The target is the endoribonuclease MazF.

Target sequence: MVNQSYIPDRGHIVKLNFNPTQGHEQKGLRPAFVISPYEYNVKNSLALFMPITAQVKGYPFEVSLPSELTTYGVILVDHIKSLDYKVRLIQFIEIVPEDVIQEVQAKIEVLIF

Starting minibinder sequence: SIPLSKAQLRAYLPEFPDDFVEVMKIAYDVSDRALDNLIADYEEDLNDPDYPDDHRANAQQVLRLFKKVKALKKALS

Predicted starting complex, target first:
Amino acid sequence: MVNQSYIPDRGHIVKLNFNPTQGHEQKGLRPAFVISPYEYNVKNSLALFMPITAQVKGYPFEVSLPSELTTYGVILVDHIKSLDYKVRLIQFIEIVPEDVIQEVQAKIEVLIF
Amino acid sequence: SIPLSKAQLRAYLPEFPDDFVEVMKIAYDVSDRALDNLIADYEEDLNDPDYPDDHRANAQQVLRLFKKVKALKKALS
């Protein structure tokens, strides 16, 4: 699989351009967590992402990344975005441990309340 | 909003493919503000004349999903 054929999957950390006008610029790449499942992502050129930031604020919808990972910071669960990843220079970085995925899913379920 | 299972959401919105059910649940569970942002993300792409023509049908289908989820959340609130 070449770069253009990478398909994001739930639990991946990626970099991609969040702004379409920055789609061809490396400077626009920002880290994000993939929450939508492979079955959805592969069919739609679309996926659901949550931004990752190094600026920890202590908000209730932050999920901390374990220190073992290359990526540092927190997942912003309530800042979810729906993006066409095929036009945004998506790059795979790493896979988070399963307990990070479960924590994100638990935080999503609390948002309804 | 009233919590709904995937099966209940599927029953309310039967016109969407089975592979949409996980995303349907996510869209239902997130805050109203987050859902509005998901809708705005697709409206921005679809209003861009440079957005690839062969991606537009899928983006429109997902936009319809999010808008129907929003209407459902309002009806049940």

All structures and binding outcomes here are computational predictions, and none has been measured.

## Trial 1: Ala34→Val

Ala34→Val, in the binder's third helix, scores below the starting design, which remains the template for further mutations. Both alanine and valine only graze MazF Asp78 and Ile80, so the added bulk brings no new packing. Elsewhere, binder Asp29 loses contact with target Ile108. Valine's β-branched side chain is less suited to a helix than alanine's, which may contribute to the drop.

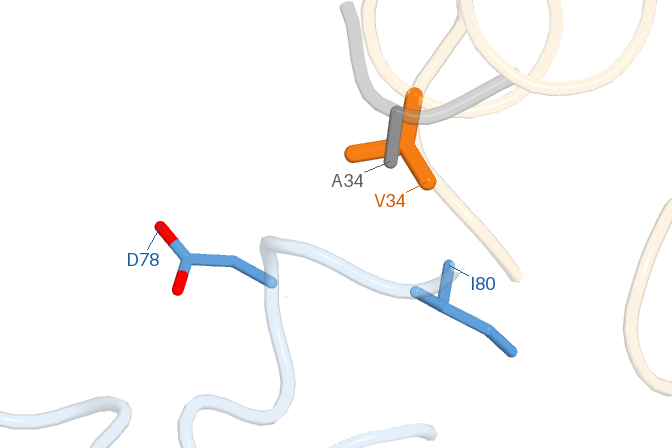
Ala34→Val beside MazF Asp78 and Ile80, with the old side chain in gray, the new one in orange and target residues in blue. Throughout, dashed lines are the polar contacts of just the one model drawn; the description keeps to bonds found in a majority of the models.

## Trial 2: Leu38→Ile

One turn along the same helix, Leu38→Ile scores far below the template. Leucine lies across MazF Ile80, Lys81 and Ser82, where a loop runs into a strand. Isoleucine no longer reaches Lys81, and binder Phe66 comes away from target Ser82. New contacts elsewhere, including a salt bridge from binder Arg33 to target Asp78, do not compensate. Since these side chains are equal in size and both hydrophobic, the site probably depends on shape.

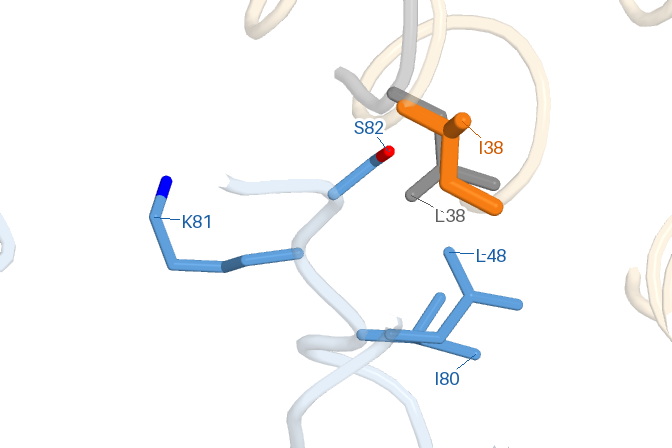
Leu38→Ile with target Leu48, Ile80, Lys81 and Ser82.

## Trial 3: His55→Asn

With His55→Asn in the fourth helix, the binder scores far below the template. Histidine forms a hydrogen bond with MazF Asp84, whereas the variant cannot be placed reliably on the target. Asparagine can also donate a hydrogen bond, but it may be too short to reach this carboxylate.

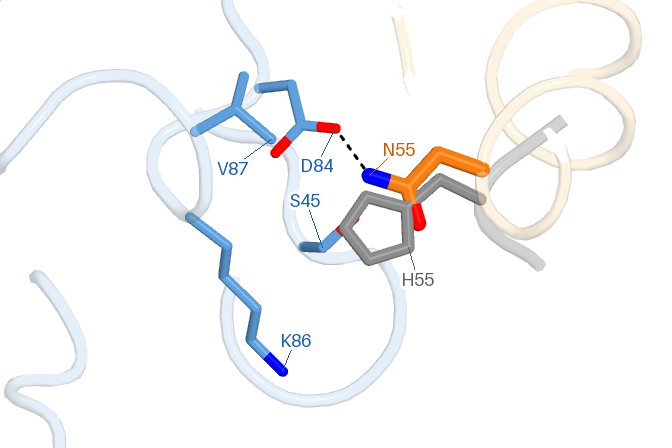
His55→Asn near target Ser45, Asp84, Lys86 and Val87.

## Trial 4: Val23→Ser, Ile26→Ala and Leu38→Val

This trial combines Val23→Ser and Ile26→Ala in the binder's second helix with Leu38→Val in the third, and it scores far below the template. The original valine rests against MazF Tyr40 and Leu48, the isoleucine against Ile35 and Leu48, and the leucine against Ile80 through Ser82. Every replacement takes away nonpolar surface, and the predicted complex becomes uncertain. Lost hydrophobic packing is a likely cause, though the blame cannot be divided among the mutations.

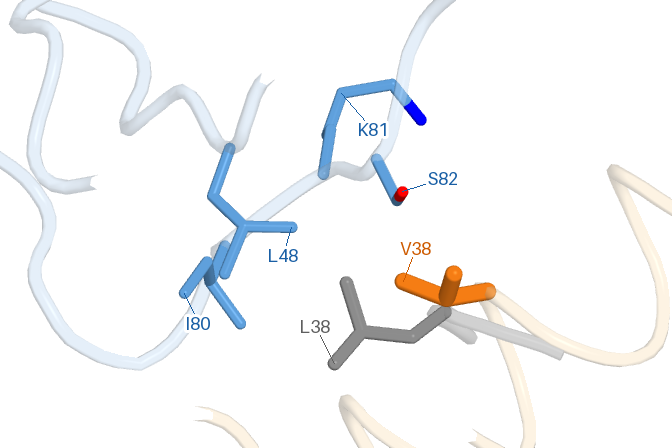
Leu38→Val near target Leu48, Ile80, Lys81 and Ser82, with the variant laid onto the template's pose.

## Trial 5: Val23→Phe

Enlarging a second-helix side chain through Val23→Phe gives a design that scores far below the template. Valine fits against MazF Tyr40 and Leu48, but with phenylalanine no dependable binding arrangement emerges. The ring may be too large for the space between the helix and these target residues, even though its hydrophobic character suits them.

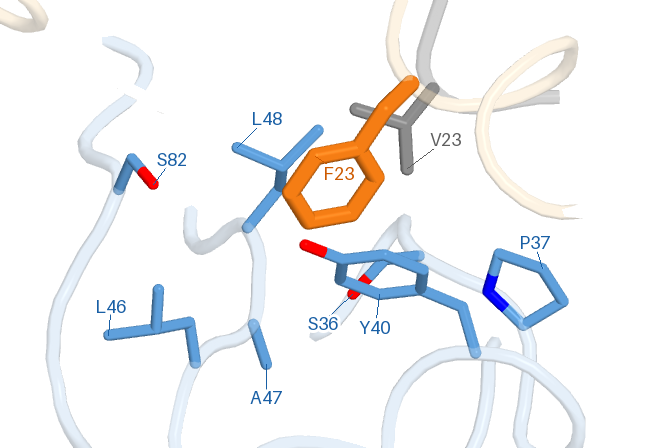
Val23→Phe among target residues including Pro37, Tyr40, Leu46 and Leu48.

## Trial 6: Asp45→Glu

Asp45→Glu, in the binder's third helix, scores above the template and is carried forward. Either acid forms a salt bridge with MazF Arg88, and glutamate's extra methylene may let the charges meet with less strain.

The wider interface also adjusts. Binder Asp19 gains a hydrogen bond to target Asn44 as binder Phe20 leaves that residue, and binder His55 settles against target Ser45. Binder Tyr42 loses its hydrogen bond to target Ser82, while binder Asp29 gives up a backbone hydrogen bond to target Ile112 and approaches the like-charged Glu109. With such mixed changes, the gain need not come from the salt bridge alone.

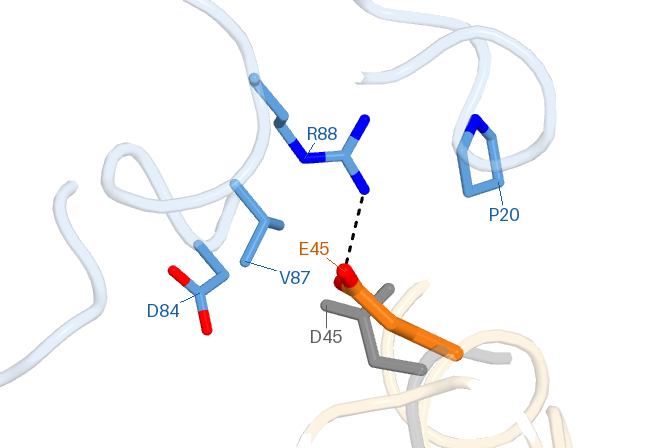
Asp45→Glu with target Pro20, Asp84, Val87 and Arg88.

## Trial 7: Ile26→Met

The second-helix mutation Ile26→Met scores far below the new template. Isoleucine covers a hydrophobic patch formed by MazF Ile35 and Leu48, while the methionine variant has no trustworthy placement. Methionine is also nonpolar, but its long, flexible chain may fill the space less snugly than a compact, branched one.

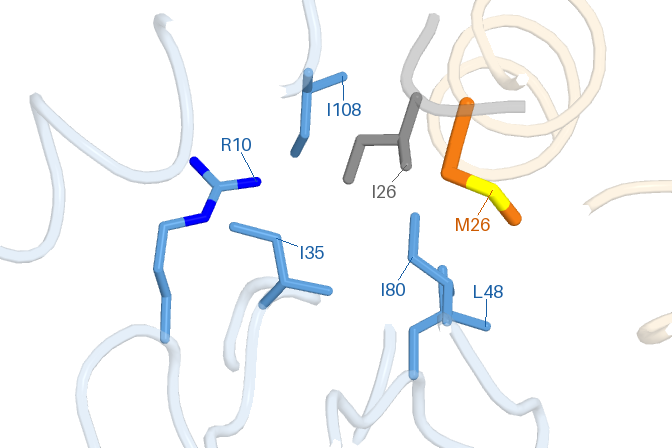
Ile26→Met surrounded by target Arg10, Ile35, Leu48, Ile80 and Ile108.

## Trial 8: Leu38→Phe, Ala59→Leu and Phe66→Ile

Together, Leu38→Phe in the third helix and Ala59→Leu and Phe66→Ile in the fourth score far below the template. Binder Leu38 and Phe66 both meet the MazF strand at Ser82, and binder Ala59 just brushes target Leu46. The variant's position is too uncertain for its contacts to be read. Redistributing so much bulk could disturb either the interface or the packing between the binder's own helices, and no mutation can be singled out.

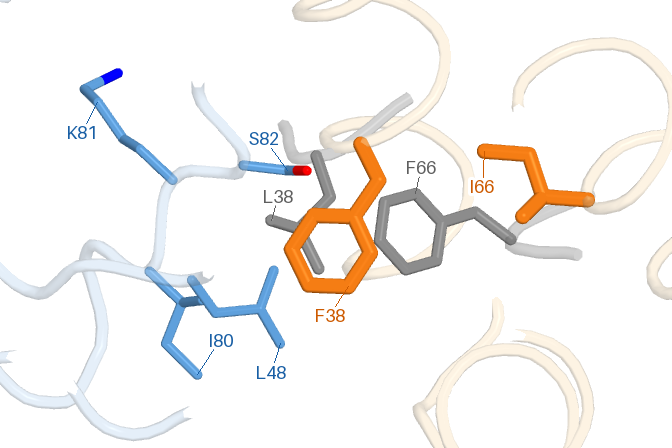
Leu38→Phe and Phe66→Ile beside target Leu48, Ile80, Lys81 and Ser82.

## Trial 9: Tyr51→Lys

In the loop between the binder's third and fourth helices, Tyr51→Lys scores far below the template. Tyrosine both leans on MazF Asp84 and forms a hydrogen bond with it. Lysine replaces these contacts with a salt bridge, while binder Glu45 ends up close to that same negative charge and binder Asp19 loses its hydrogen bond to target Asn44. A flexible charge pair appears to be a poor substitute for a ring that supplies packing and holds its hydroxyl in place.

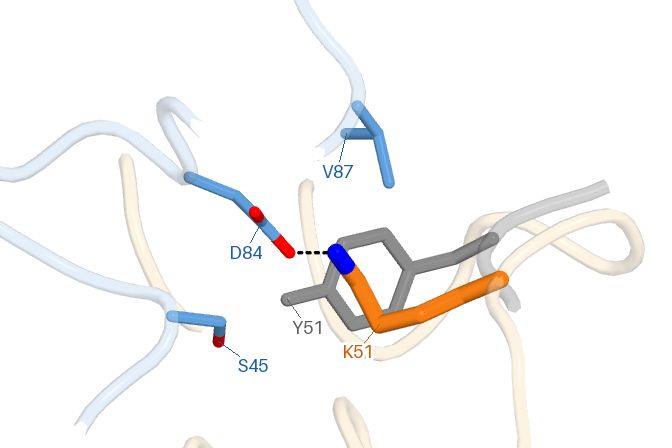
Tyr51→Lys near target Ser45, Asp84 and Val87.

## Trial 10: Asn58→Leu

A variant carrying Asn58→Leu in the fourth helix scores far below the template. Asparagine sits against MazF Asn44 and makes hydrogen bonds to Asn44 and Ser45, including the latter's backbone. Leucine keeps the packing but cannot make those bonds. It probably covers polar groups on this target loop without offering them a partner.

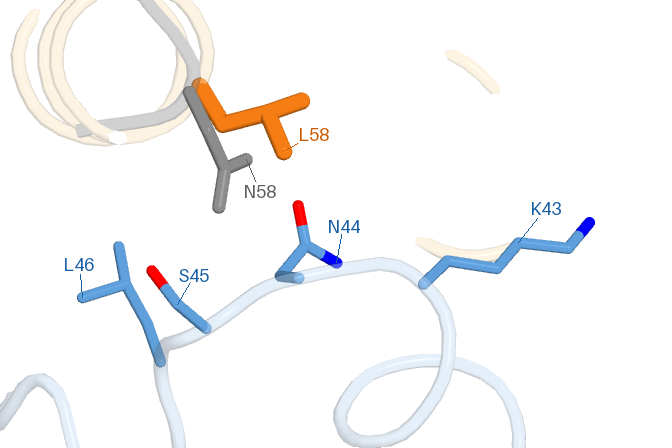
Asn58→Leu alongside target Lys43, Asn44, Ser45 and Leu46.

## Trial 11: Glu22→Leu, Asp29→Gln and His55→Arg

When Glu22→Leu and Asp29→Gln in the second helix join His55→Arg in the fourth, the design scores far below the template. In the template, Glu22 pairs with MazF Arg10, Asp29 touches target Ile108 near the acidic Glu109, and His55 bonds to target Asp84 while contacting Ser45 and Lys86. The variant yields no reliable complex. Removing the Arg10 partner or putting arginine beside the positive Lys86 could outweigh any relief of repulsion at Glu109, but this trial does not separate the effects.

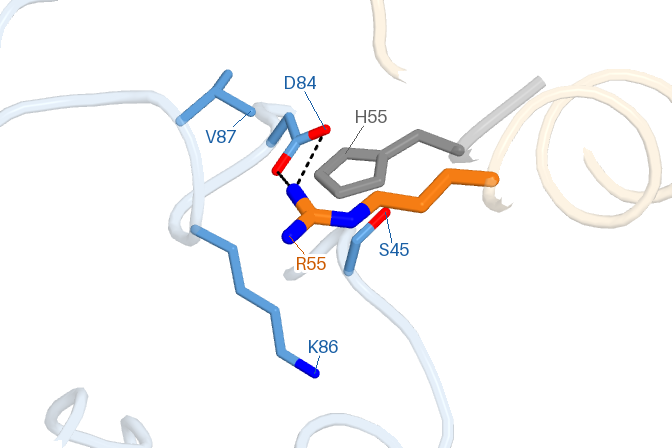
His55→Arg with target Ser45, Asp84, Lys86 and Val87.

## Trial 12: Glu22→Gln

Glu22→Gln, which neutralizes a second-helix side chain with little change in size, scores far below the template. Contact with MazF Pro37 survives, but the salt bridge and packing against target Arg10 give way to a hydrogen bond. Because the shapes are so similar, the result suggests that the negative charge itself matters here.

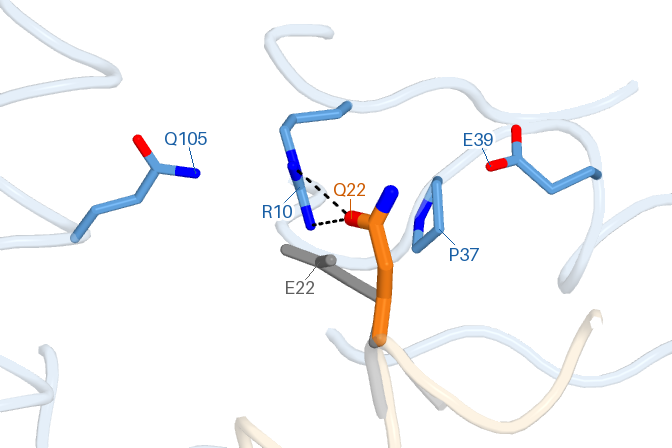
Glu22→Gln near target Arg10, Pro37, Glu39 and Gln105.

## Trial 13: Asp29→Asn, Arg33→Lys and Tyr42→Val

The combination of Asp29→Asn in the second helix with Arg33→Lys and Tyr42→Val in the third scores far above the template and takes its place. Asparagine stays against MazF Ile108 without bringing a negative charge close to Glu109. Lysine makes no lasting target contact, so arginine's salt bridge to MazF Asp78 disappears. Valine preserves tyrosine's contact with target Leu46 using a much smaller side chain.

Elsewhere, binder Asp19 and Phe20 gain contacts with target Glu39 and Asn44, respectively. Less charge repulsion and an easier fit near target Leu46 are plausible explanations, but the credit belongs to the mutations as a set.

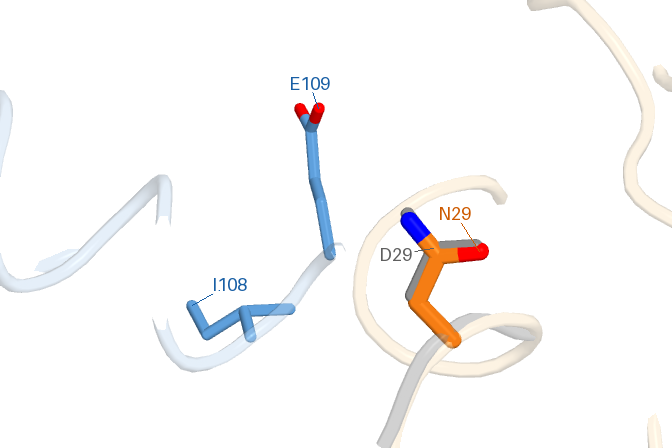
Asp29→Asn beside target Ile108 and Glu109.

## Trial 14: Asp19→Gln, Lys25→Arg and Pro52→Ile

With Asp19→Gln and Lys25→Arg in the second helix and Pro52→Ile in a loop, the binder scores about level with the template, which is kept. Glutamine lies against MazF Glu39, Tyr40 and Lys43, but lacks aspartate's salt bridge to Lys43 and hydrogen bond to Asn44. Where lysine only skimmed target Glu109, arginine bonds to Gln105 and also nears the positive Arg10. Isoleucine makes less contact with target Val87 than proline does. These gains and losses may cancel, or each may matter little.

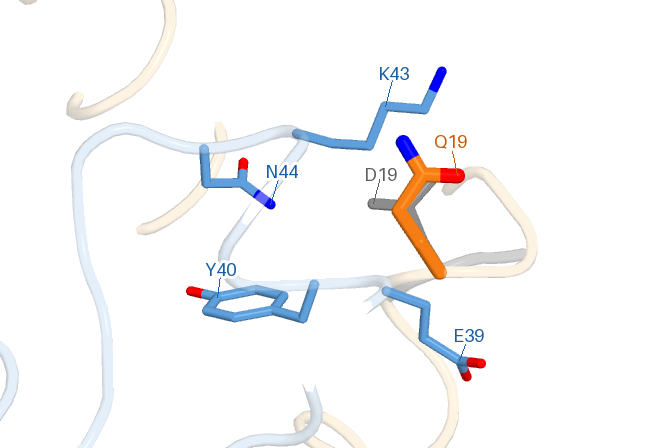
Asp19→Gln with target Glu39, Tyr40, Lys43 and Asn44.

## Trial 15: Glu45→Trp, Asn58→Lys and Ala59→Met

Glu45→Trp in the third helix, made along with Asn58→Lys and Ala59→Met in the fourth, scores far below the template. The binder shifts on MazF, abandoning glutamate's bonds to target Arg88 and the Asp84 backbone, as well as asparagine's bonds to target Asn44 and Ser45. Tryptophan now meets target Pro60, Phe61 and Val110, lysine engages Phe113, and methionine lightly touches Val110 and Phe113. The move suggests that the original residues, taken together, help set the binder's position.

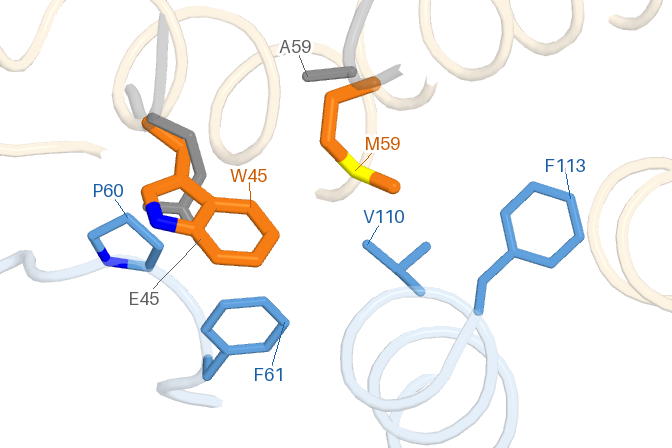
Glu45→Trp and Ala59→Met near target Pro60, Phe61, Val110 and Phe113, with the old binder laid onto the new pose.

## Trial 16: Asp19→Met

Asp19→Met, in the second helix, scores roughly the same as the template and is not carried forward. Methionine maintains contact with MazF Glu39 and Lys43 while giving up the salt bridge to Lys43 and the hydrogen bond to Asn44. Binder Glu44 also leaves target Pro20. As in trial 14, the polar bonds at binder position 19 look replaceable, perhaps because a longer side chain compensates through packing.

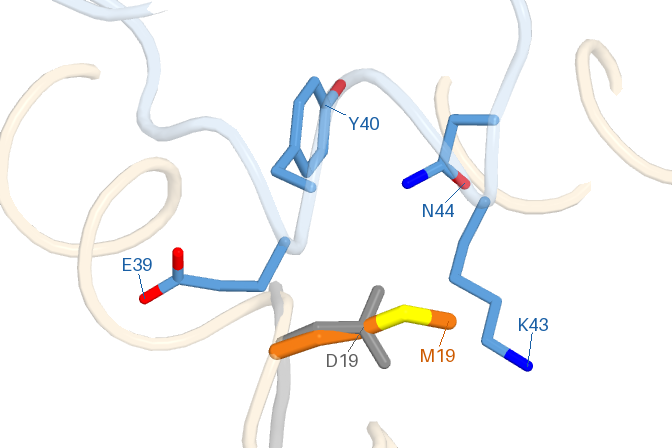
Asp19→Met beside target Glu39, Tyr40, Lys43 and Asn44.

## Trial 17: Ser31→Met, Leu38→Glu and Asn58→Thr

A design with Ser31→Met in a loop, Leu38→Glu in the third helix and Asn58→Thr in the fourth scores far below the template. Neither side chain at binder position 31 engages MazF consistently. Glutamate bonds to the backbone of target Ser82 but brings a charge beside the hydrophobic Ile80. Threonine touches target Asn44 without reproducing asparagine's hydrogen bonds. Binder Asp41 also loses its packing against target Lys81 and Ser82, and binder Val42 leaves target Leu46. Trials 2 and 10 make positions 38 and 58 reasonable suspects, although neither is isolated here.

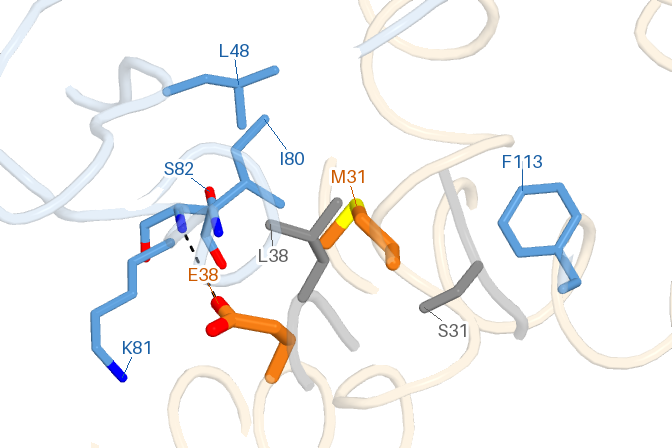
Leu38→Glu and Ser31→Met with target Leu48, Ile80, Lys81, Ser82 and Phe113.

## Trial 18: Asp50→Glu

The loop mutation Asp50→Glu scores about even with the template, which stays unchanged. Neither acid makes a persistent contact with MazF, so lengthening the side chain while keeping its charge probably leaves the interface undisturbed.

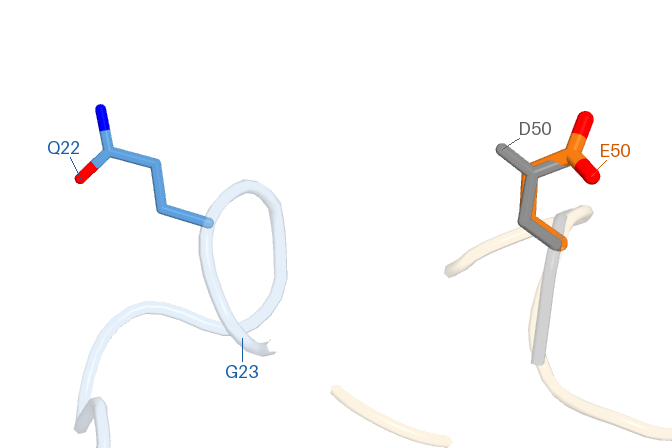
Asp50→Glu with target Gln22 and Gly23.

## What the predictions favor

The best design overall comes from trial 13 and carries Asp29→Asn, Arg33→Lys, Tyr42→Val and Asp45→Glu. It scores far above the starting design, and its interface is predicted with confidence.

Final sequence: SIPLSKAQLRAYLPEFPDDFVEVMKIAYNVSDKALDNLIADVEEELNDPDYPDDHRANAQQVLRLFKKVKALKKALS

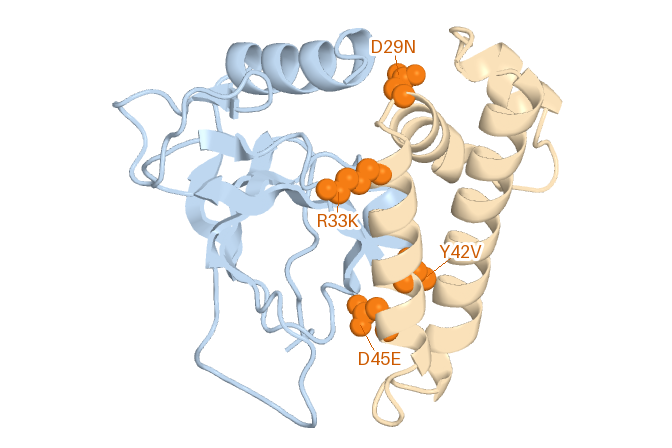
The whole final complex, with MazF in pale blue, the binder in pale orange and side chains that differ from the start as orange spheres.

The predictions favor a closely fitted aliphatic center, with binder Val23 against MazF Tyr40 and Leu48, binder Ile26 against target Leu48 and Ile108, and binder Leu38 across target Ile80 through Ser82. Shape appears to matter as well as hydrophobicity, since a single nonpolar substitution at each position scores far below its template.

Around that center, they favor specific polar partners. The binder does best with glutamate at position 22 for MazF Arg10, glutamate at 45 for MazF Arg88, tyrosine at 51 and histidine at 55 for MazF Asp84, and asparagine at 58 for MazF Asn44 and Ser45. Binder Asn29, Lys33 and Val42 are favored as a group. Positions 19 and 50 tolerate the changes tried, as do 25 and 52 within one combination.

For predicted binding, the changes to avoid are reshaping or charging the aliphatic center, neutralizing the partner of target Arg10, and replacing the hydrogen-bonding side chains at binder positions 51, 55 and 58, even when the replacement offers a new salt bridge.